# Nanobody substitutions against a Thiodiazotropha diguanylate cyclase

Target diguanylate cyclase: MEQAIHQANRTNTAFTLIIMDVDHFKKINDELGHEIGDQVLMQLGIFLKGFLRSSDKIFRIGGEEFLILLYNTDEASSIDIAEEIRKGIEDLSLIPDRTVTVSIGVAGLSSVRDWKQWMNVCDKSLYEAKNLGRNRVVACEG

Starting nanobody binder, numbered sequentially along the chain: DVQLVESGGGLVQPGGSLRLSCAASESISDINLLAWYRQGPGEQRELVAVIYLDGQALYADSVKGRFTISRDNAKNMVYLLMSNLRPEDTAVYYCNRFRQDPWGQGTQVTVSS

This is the structural model for those sequences.
């Protein structure tokens, strides 16, 4: 994370952070069982890797959250990518007879030099996506 | 970016079958995930099926059990076998990889009696 910030400052390379959370994941576990919940997370992780280039990174954080770092990708392009992810997850049958959706926060790297501040800004965007009704992408306004 | 050209569409009766083809301009052997999309009249383009490099596939609920996506890396081809077609399957079908802006012309599928 901090290496990406230093590289962006040296090379003027765009980086964007994406944080996503599976909507109503506790309900999926409660109604369908933890084994099905684990299948959702596994299938989601595999699907997300389809968007990765060799320079991009994906991390699973917490129980149902994923973090994606997009190399050389500005915030505007990353919003389009995040929407493609969100729509794909909604459209595809990850588990039988249940639509799975995600809420997504997006934050492009600005002049911020601290990855914790960057994470914090992106997490606020994710929180806003949930507050607006979930199943959506919200980008940071700074 | 790889050029992807769709073909195989046409007019078919409900219950019929079609096989769509997608020819790639470059090797697809290192493209992890390829997809078919469709766009009906006045609708947004939607994801129909995806296929991974290892042959695993995922489908939209509306087509699961009726459509089969496949890939032939040696021939640089992606296919969509559509069976038991319904009028709501009428759309322009597109083949693409994720994060690629240039879309092909698509191939029209019309399901009508």
């Amino acid at each position: 994370m901090e290496q990406a910030i230093h590289q962006a400052n040296r090379t003027n390379t765009a980086f964007t952070l994406i944080i996503m959370d599976v909507d109503h994941f506790k309900k999926i576990n409660d109604e369908l069982g933890h084994e099905i919940g684990d299948q959702v997370l596994m299938q989601l992780g595999i699907f997300l890797k389809g968007f990765l280039r060799s320079s991009d990174k994906i991390f699973r954080i917490g129980g149902e959250e994923f973090l994606i770092l997009l190399y050389n990708t500005d915030e505007a392009s990353s919003i389009d990518i995040a929407e493609e992810i969100r729509k794909g997850i909604e459209d595809l049958s990850l588990i039988p007879d249940r639509t799975v959706t995600v809420s997504i926060g997006v934050a492009g790297l600005s002049s911020v030099r601290d990855w914790k501040q960057w994470m914090n800004v992106c997490d606020k965007s994710l929180y806003e996506a949930k507050n607006l009704g979930r199943n959506r992408v919200v980008a940071c306004e700074g | 970016d790889v050029q992807l050209v769709e073909s195989g569409g046409g007019l078919v009766q409900p219950g019929g079958s079609l096989r769509l083809s997608c020819a790639a301009s470059e090797s697809i052997s290192d493209i992890n995930l390829l997809a078919w999309y469709r766009q009906g009249p006045g609708e947004q383009r939607e994801l129909v099926a995806v296929i991974y490099l290892d042959g695993q596939a995922l489908y939209a609920d509306s087509v699961k059990g009726r459509f089969t996506i496949s890939r032939d890396n040696a021939k640089n081809m992606v296919y969509l076998l559509m069976s038991n077609l319904r009028p709501e399957d009428t759309a322009v079908y597109y083949c693409n990889r994720f994060r690629q802006d240039p879309w092909g012309q698509g191939t029209q599928v019309t399901v009508s009696s």

All structures and changes in binding here come from computation, not measurement.

## CDR2 and CDR3 against the target's helices

Q: In round 1, what is the predicted effect of Tyr52Trp + Tyr59Met + Phe98Ala on complex formation?

A: It is predicted to be strongly disfavoured, with no reliable binding arrangement. In the starting binder, Tyr52 rests on target Ile46 and hydrogen-bonds to the target's Phe47 backbone. Binder Tyr59 pairs backbone to backbone with target Ser93, and Phe98 lies against target Phe47, Phe51 and Glu84. With all these sites changed together, none can be blamed alone. The starting binder remains the parent sequence, the best so far, on which the next round builds.

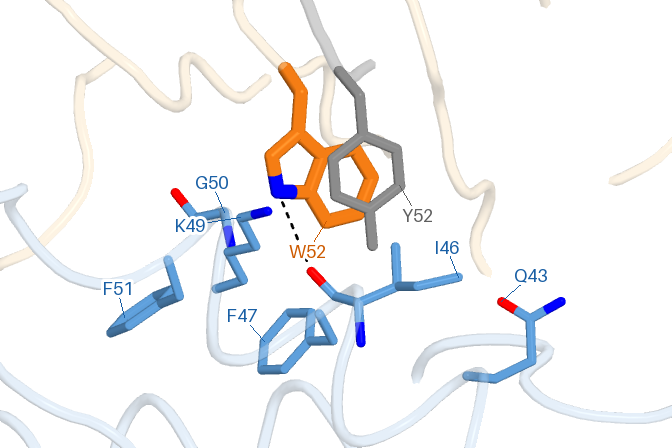
Tyr52Trp near target Ile46, Phe47 and Gly50, with the old side chain gray, the new one orange and target residues blue. Only one of the repeated predictions is pictured each time, with dashes for its possible hydrogen bonds; some don't hold up in repeat predictions, and the text doesn't count them.

Q: Is Phe98Tyr, in round 2, deleterious to binding?

A: Yes, it is predicted to be severely so, and no dependable complex emerges. The substitution only adds a hydroxyl to this CDR3 ring. Beside target Phe47 and Phe51, that polar group may lack room or a hydrogen-bond partner.

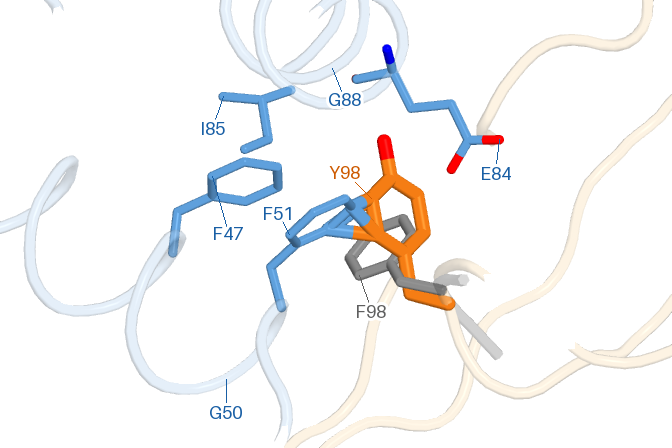
Phe98Tyr beside target Phe47, Phe51 and Glu84.

Q: What is the binding consequence of Tyr52Phe + Leu58Ile + Tyr59Lys in round 3?

A: Predicted binding is greatly reduced, and the binder's placement becomes uncertain. These CDR2 substitutions remove the hydroxyl at 52, shift the branch point of the side chain touching target Leu92, and add a charge near target Ser93. Their effects cannot be separated.

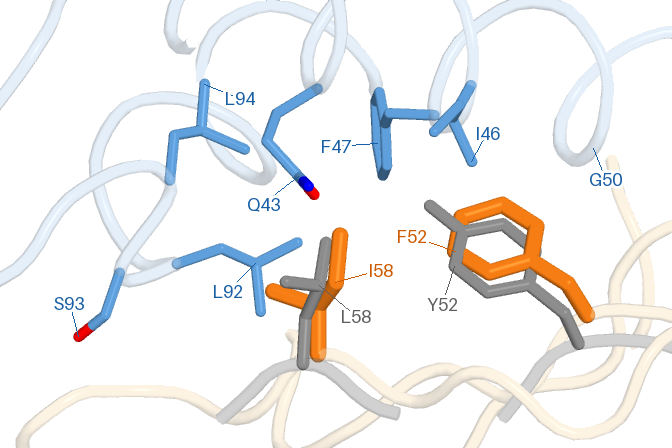
Tyr52Phe and Leu58Ile with target Ile46, Phe47, Leu92 and Leu94.

Q: If Tyr52Leu goes into the binder in round 4, is the complex more or less stable?

A: Less stable, by prediction. Leucine still touches target Ile46 but cannot make tyrosine's hydrogen bond to the target's Phe47 backbone. That loss may outweigh a new contact between binder Leu58 and target Leu94 in this background.

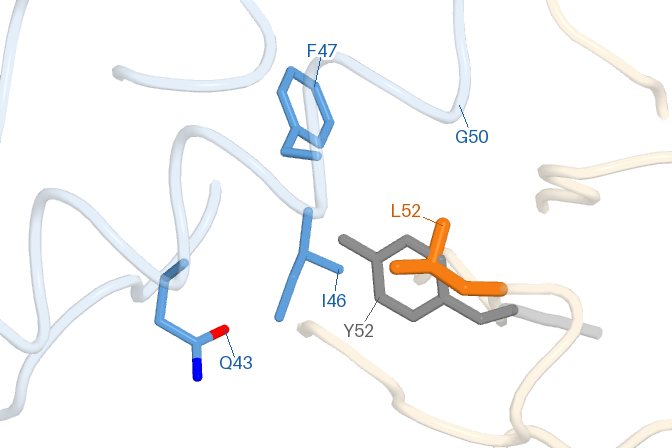
Tyr52Leu next to target Ile46 and Phe47.

Q: Does Arg99Glu, in round 5, bring stronger binding than the parent sequence?

A: No, predicted binding weakens sharply, leaving no credible complex. Arg99 in CDR3 forms a salt bridge with target Asp56, hydrogen-bonds to the target's Phe51 backbone, and lies along target Phe51, Arg53 and Ile81. Glutamate might seem to suit nearby target Arg53, but it is shorter and probably turns attraction to target Asp56 into repulsion.

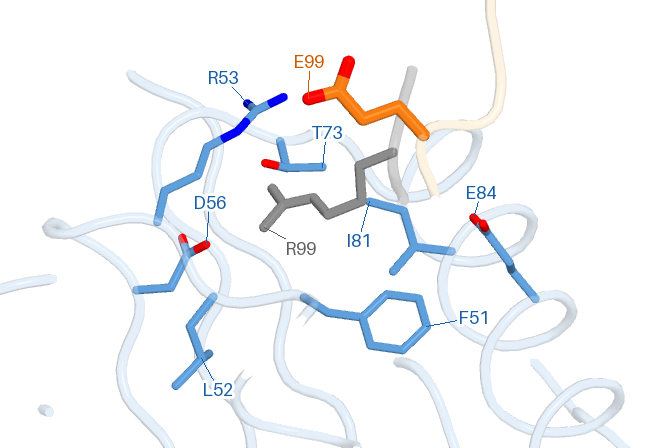
Arg99Glu laid onto the parent's pose, near target Phe51, Arg53, Asp56 and Ile81.

## CDR1 and the neighbouring loops

Q: Round 6 brings Leu33Met: keep or toss, binding-wise?

A: Keep; predicted binding improves. Leu33 in CDR1 touches only target Gly50, whereas methionine also reaches target Phe47 and Phe51. Its longer, flexible side chain seems to fit across this hydrophobic helix face, where glycine leaves room. Met33 joins the parent sequence.

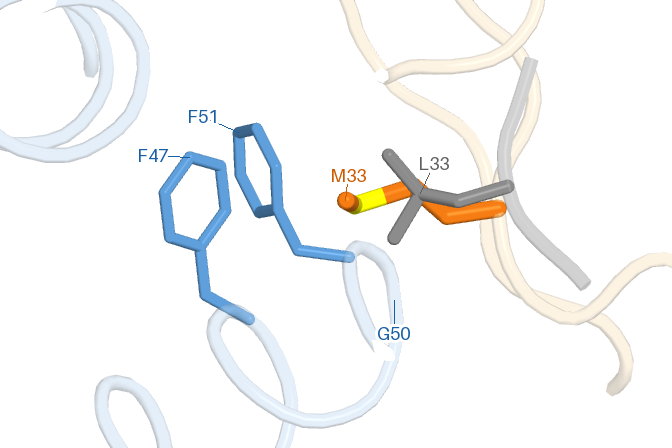
Leu33Met against target Phe47, Gly50 and Phe51.

Q: How does Tyr52Phe + Leu58Ile + Tyr59Arg affect complex formation in round 7?

A: Formation is predicted to be heavily disfavoured, without a trustworthy arrangement. In the new parent, Tyr52 contacts target Ile46 and Phe47, Leu58 contacts target Leu92 and Leu94, and Tyr59 keeps its backbone bond to target Ser93. The result echoes round 3, again without isolating a cause.

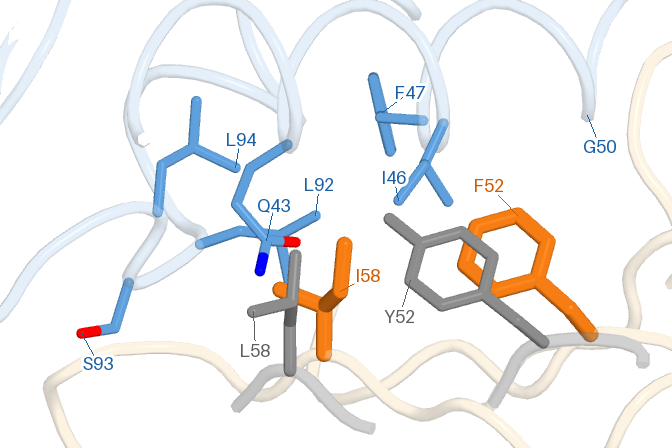
Leu58Ile and Tyr52Phe near target Ile46, Phe47, Leu92 and Leu94.

Q: Is Phe98Trp deleterious to binding in round 8?

A: Yes, markedly so in the prediction, which finds no convincing complex. Tryptophan puts a double ring where phenylalanine meets target Phe47, Phe51 and Glu84. Together with round 2, this suggests that the space cannot take anything larger than phenylalanine.

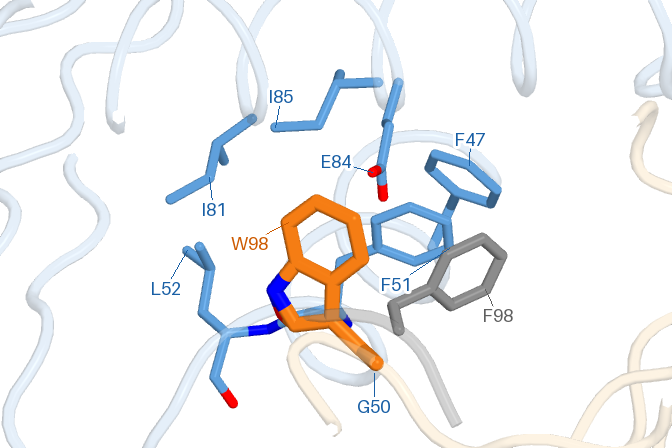
Phe98Trp among target Phe47, Phe51, Ile81 and Glu84.

Q: What does Arg99Glu do to binding in round 9, now alongside Met33?

A: Predicted binding is again greatly reduced, with no settled placement. The parent's Arg99 still pairs with target Asp56 and bonds to the target's Phe51 backbone. Broader packing in CDR1 apparently cannot compensate for reversing this charge.

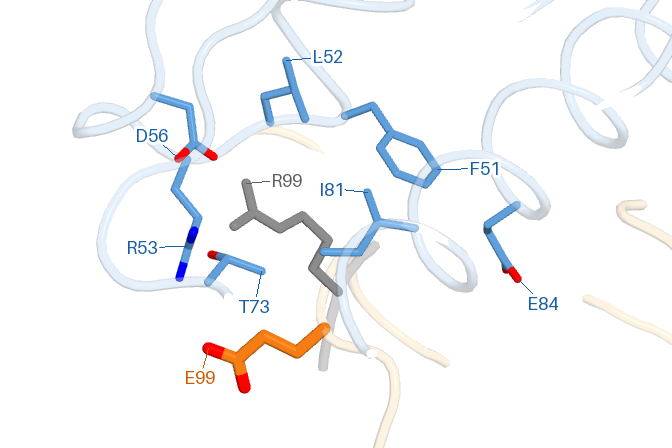
Arg99Glu near target Arg53, Asp56 and Ile81.

Q: With Met33Phe + Tyr52Ile + Arg99Trp in round 10, is the complex more or less stable?

A: Far less stable, by prediction, and its geometry is unresolved. A rigid ring replaces the methionine over target Gly50, a branched aliphatic chain replaces the ring on target Ile46, and tryptophan cannot form a salt bridge with target Asp56. Any of these could contribute.

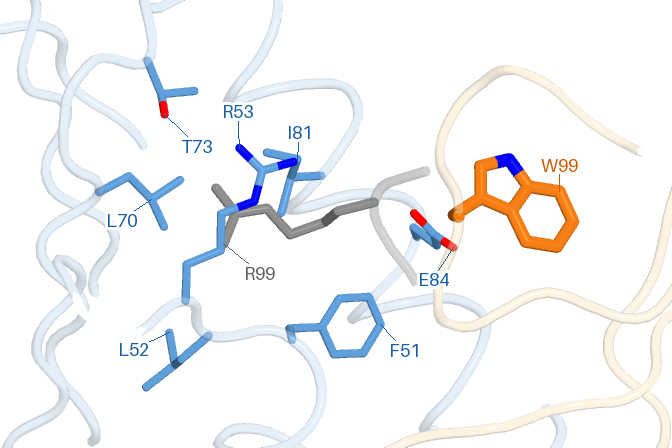
Arg99Trp laid onto the parent's pose, near target Phe51, Arg53 and Ile81.

## CDR2 at target Ile46 and Ser93

Q: Does Tyr52Phe alone, in round 11, bind more strongly than the parent sequence?

A: No, binding is predicted to weaken. Phenylalanine keeps the contacts with target Ile46 and Phe47 and adds target Gly50, while binder Asn32 gains a hydrogen bond to the target's Leu52 backbone. These contacts do not explain the decline.

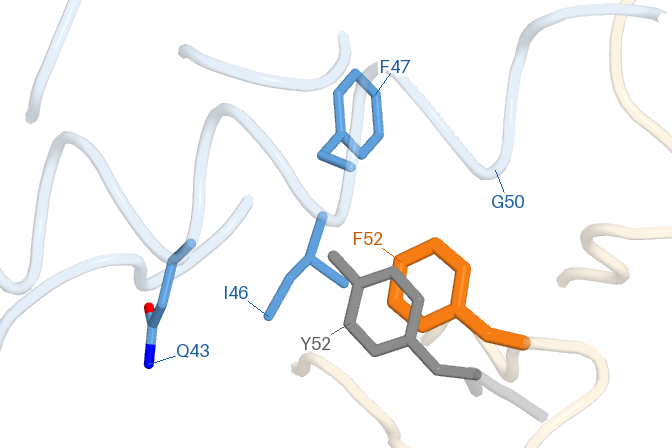
Tyr52Phe against target Ile46, Phe47 and Gly50.

Q: Tyr59Ala in round 12: keep or toss?

A: Either, since predicted binding is about the same. The hydrogen bond to target Ser93 runs between backbones, and alanine makes it too. The ring therefore seems to contribute little, though the parent sequence retains Tyr59.

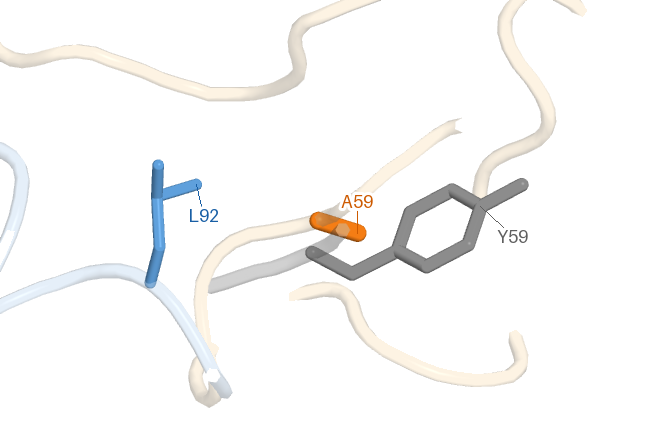
Tyr59Ala near target Leu92.

Q: In round 13, how does Tyr52Leu affect complex formation with Met33 present?

A: Formation is predicted to be favoured, and Leu52 enters the parent sequence. It keeps target Ile46 and trades target Phe47 for Gly50. Binder Asn32 now touches target Gly50 and bonds to the target's Leu52 backbone, and binder Gln56 reaches target Ile46.

Why the reversal from round 4? Met33 now covers target Phe47, and Tyr52 had already lost its hydrogen bond there, so giving up tyrosine may cost less.

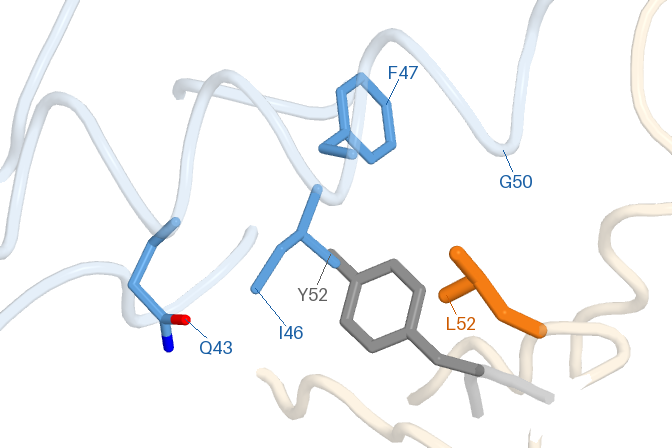
Tyr52Leu beside target Ile46, Phe47 and Gly50.

## CDR3 around target Phe51 and Arg53

Q: Is Asp101Ser, in round 14, deleterious to binding?

A: No, it is predicted to be advantageous, and it is carried forward. Neither residue touches the target consistently, and binder Phe98 loses its contact with target Phe47, so the contacts do not account for the gain. Removing the charge may alter how CDR3 sits.

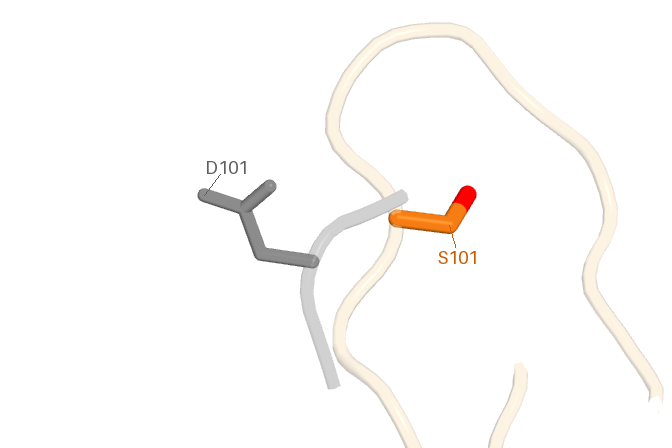
Asp101Ser, with no target residue close enough to be drawn.

Q: What is the binding consequence of Tyr59Pro + Phe98Ile + Arg99Leu in round 15?

A: Predicted binding falls steeply, and no reliable complex forms. Proline constrains the backbone that pairs with target Ser93, and isoleucine replaces the ring on target Phe51. Leucine cannot reproduce Arg99's salt bridge to target Asp56. Each is a plausible cost, but none is isolated.

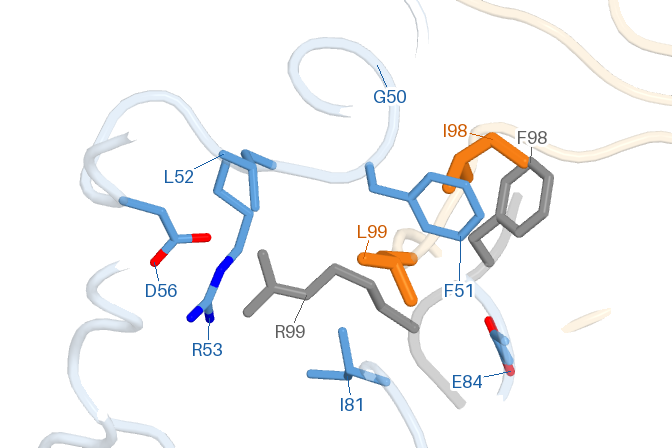
Arg99Leu and Phe98Ile near target Phe51, Arg53, Asp56 and Glu84.

Q: If Leu52Tyr + Phe98Gly + Gln100Gly goes in for round 16, is the complex more or less stable?

A: More stable, by prediction, and the whole set passes into the parent sequence. Tyr52 regains target Phe47, although binder Asn32, Gln56 and Leu58 each lose a contact. Gly98 only grazes target Phe51 and Arg53. Gly100 gives up glutamine's contact with target Ser77 and hydrogen bond to target Asp80.

Between the glycines, Arg99 keeps its salt bridge and now hydrogen-bonds to target Thr73 and the target's Tyr71 backbone. Binder Asp1 forms a salt bridge with target Arg53, which binder Arg97 also touches. A more flexible loop may let Arg99 seat better, but no single substitution can take the credit.

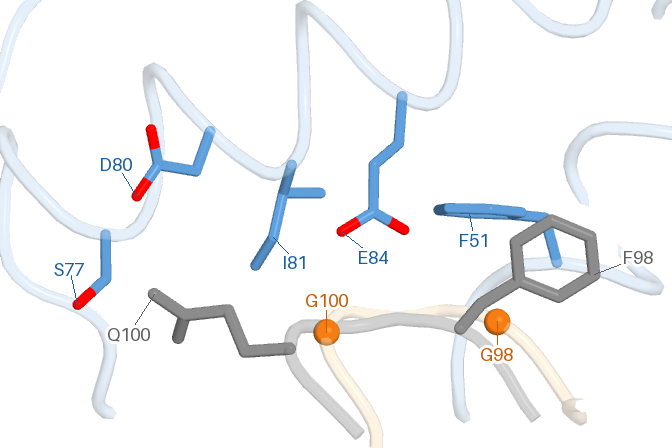
Gln100Gly and Phe98Gly near target Phe51, Ser77, Asp80 and Glu84.

Q: Does Arg99Tyr, in round 17, give stronger binding than the parent sequence?

A: No, predicted binding weakens. Tyrosine keeps the backbone bond to target Phe51, the hydrogen bond to target Thr73 and the packing on target Leu52, Arg53 and Ile81, and it adds a hydrogen bond to target Arg53. However, the links to target Asp56 and Tyr71 disappear, as does binder Asp1's salt bridge. Filling this site seems insufficient without the positive charge.

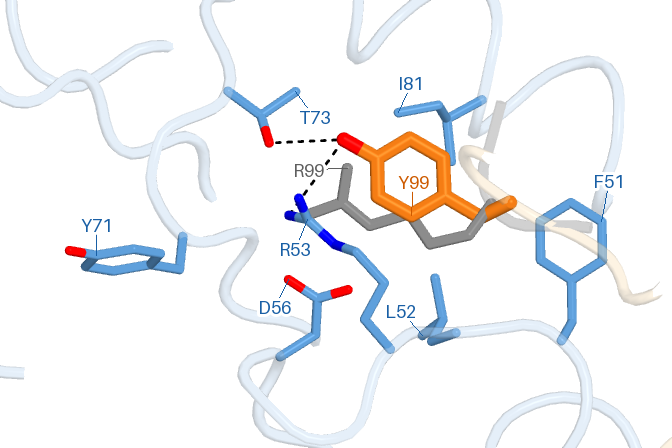
Arg99Tyr among target Phe51, Arg53, Asp56, Tyr71 and Thr73.

## CDR1 and CDR2 around target Gly50

Q: Asn32Arg + Val50Ile + Tyr52Leu in round 18: keep or toss?

A: Either; predicted binding is essentially unaffected, so the parent sequence stands. Where Asn32 hardly reaches the target, Arg32 rests on target Gly50 and hydrogen-bonds to the backbones of target Lys49 and Arg53. Ile50 touches target Leu92 as valine does, while Leu52 only brushes target Ile46 and Gly50. Gains at 32 may offset lost packing at 52.

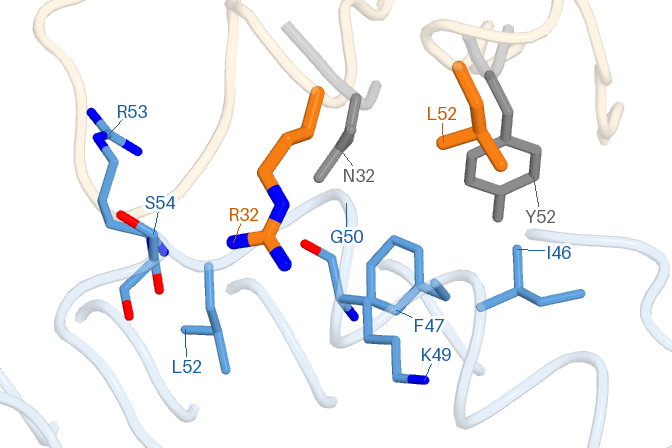
Asn32Arg and Tyr52Leu near target Ile46, Lys49, Gly50 and Arg53.

## The whole interface

The best design comes from round 16 and carries Leu33Met + Phe98Gly + Gln100Gly + Asp101Ser. It is predicted to bind far better than the starting binder, with a confidently modelled interface.

Final sequence: DVQLVESGGGLVQPGGSLRLSCAASESISDINMLAWYRQGPGEQRELVAVIYLDGQALYADSVKGRFTISRDNAKNMVYLLMSNLRPEDTAVYYCNRGRGSPWGQGTQVTVSS

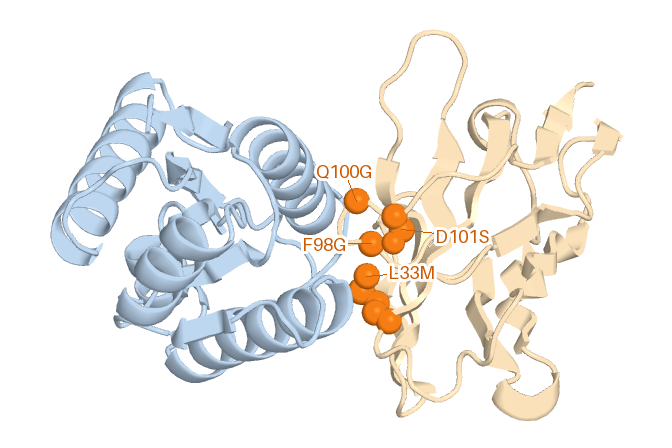
The final complex, with the target pale blue, the binder pale orange and side chains that differ from the start as orange spheres.

The predictions favour arginine at binder position 99, long enough to lie along target Ile81 and charged to pair with target Asp56. They also favour flexible, hydrophobic methionine at 33, across target Phe47, Gly50 and Phe51. Position 52 covers target Ile46, with tyrosine in the best design, though leucine is preferred in one background.

Binder Leu47, Val50 and Leu58 supply hydrophobic cover for target Leu92. Target Ser93 hydrogen-bonds with binder Asp61, Lys64 and the backbone of position 59, where the ring appears dispensable. In CDR3, the predictions favour serine at 101, which ends up bonding to target Arg53, and glycines at 98 and 100, tested only together with the return of Tyr52.

They argue against larger rings than phenylalanine at 98, phenylalanine at 52, and replacing Arg99, especially with a negative charge. Added contacts alone do not ensure better predicted binding, so a substitution is worth retesting when its neighbours change.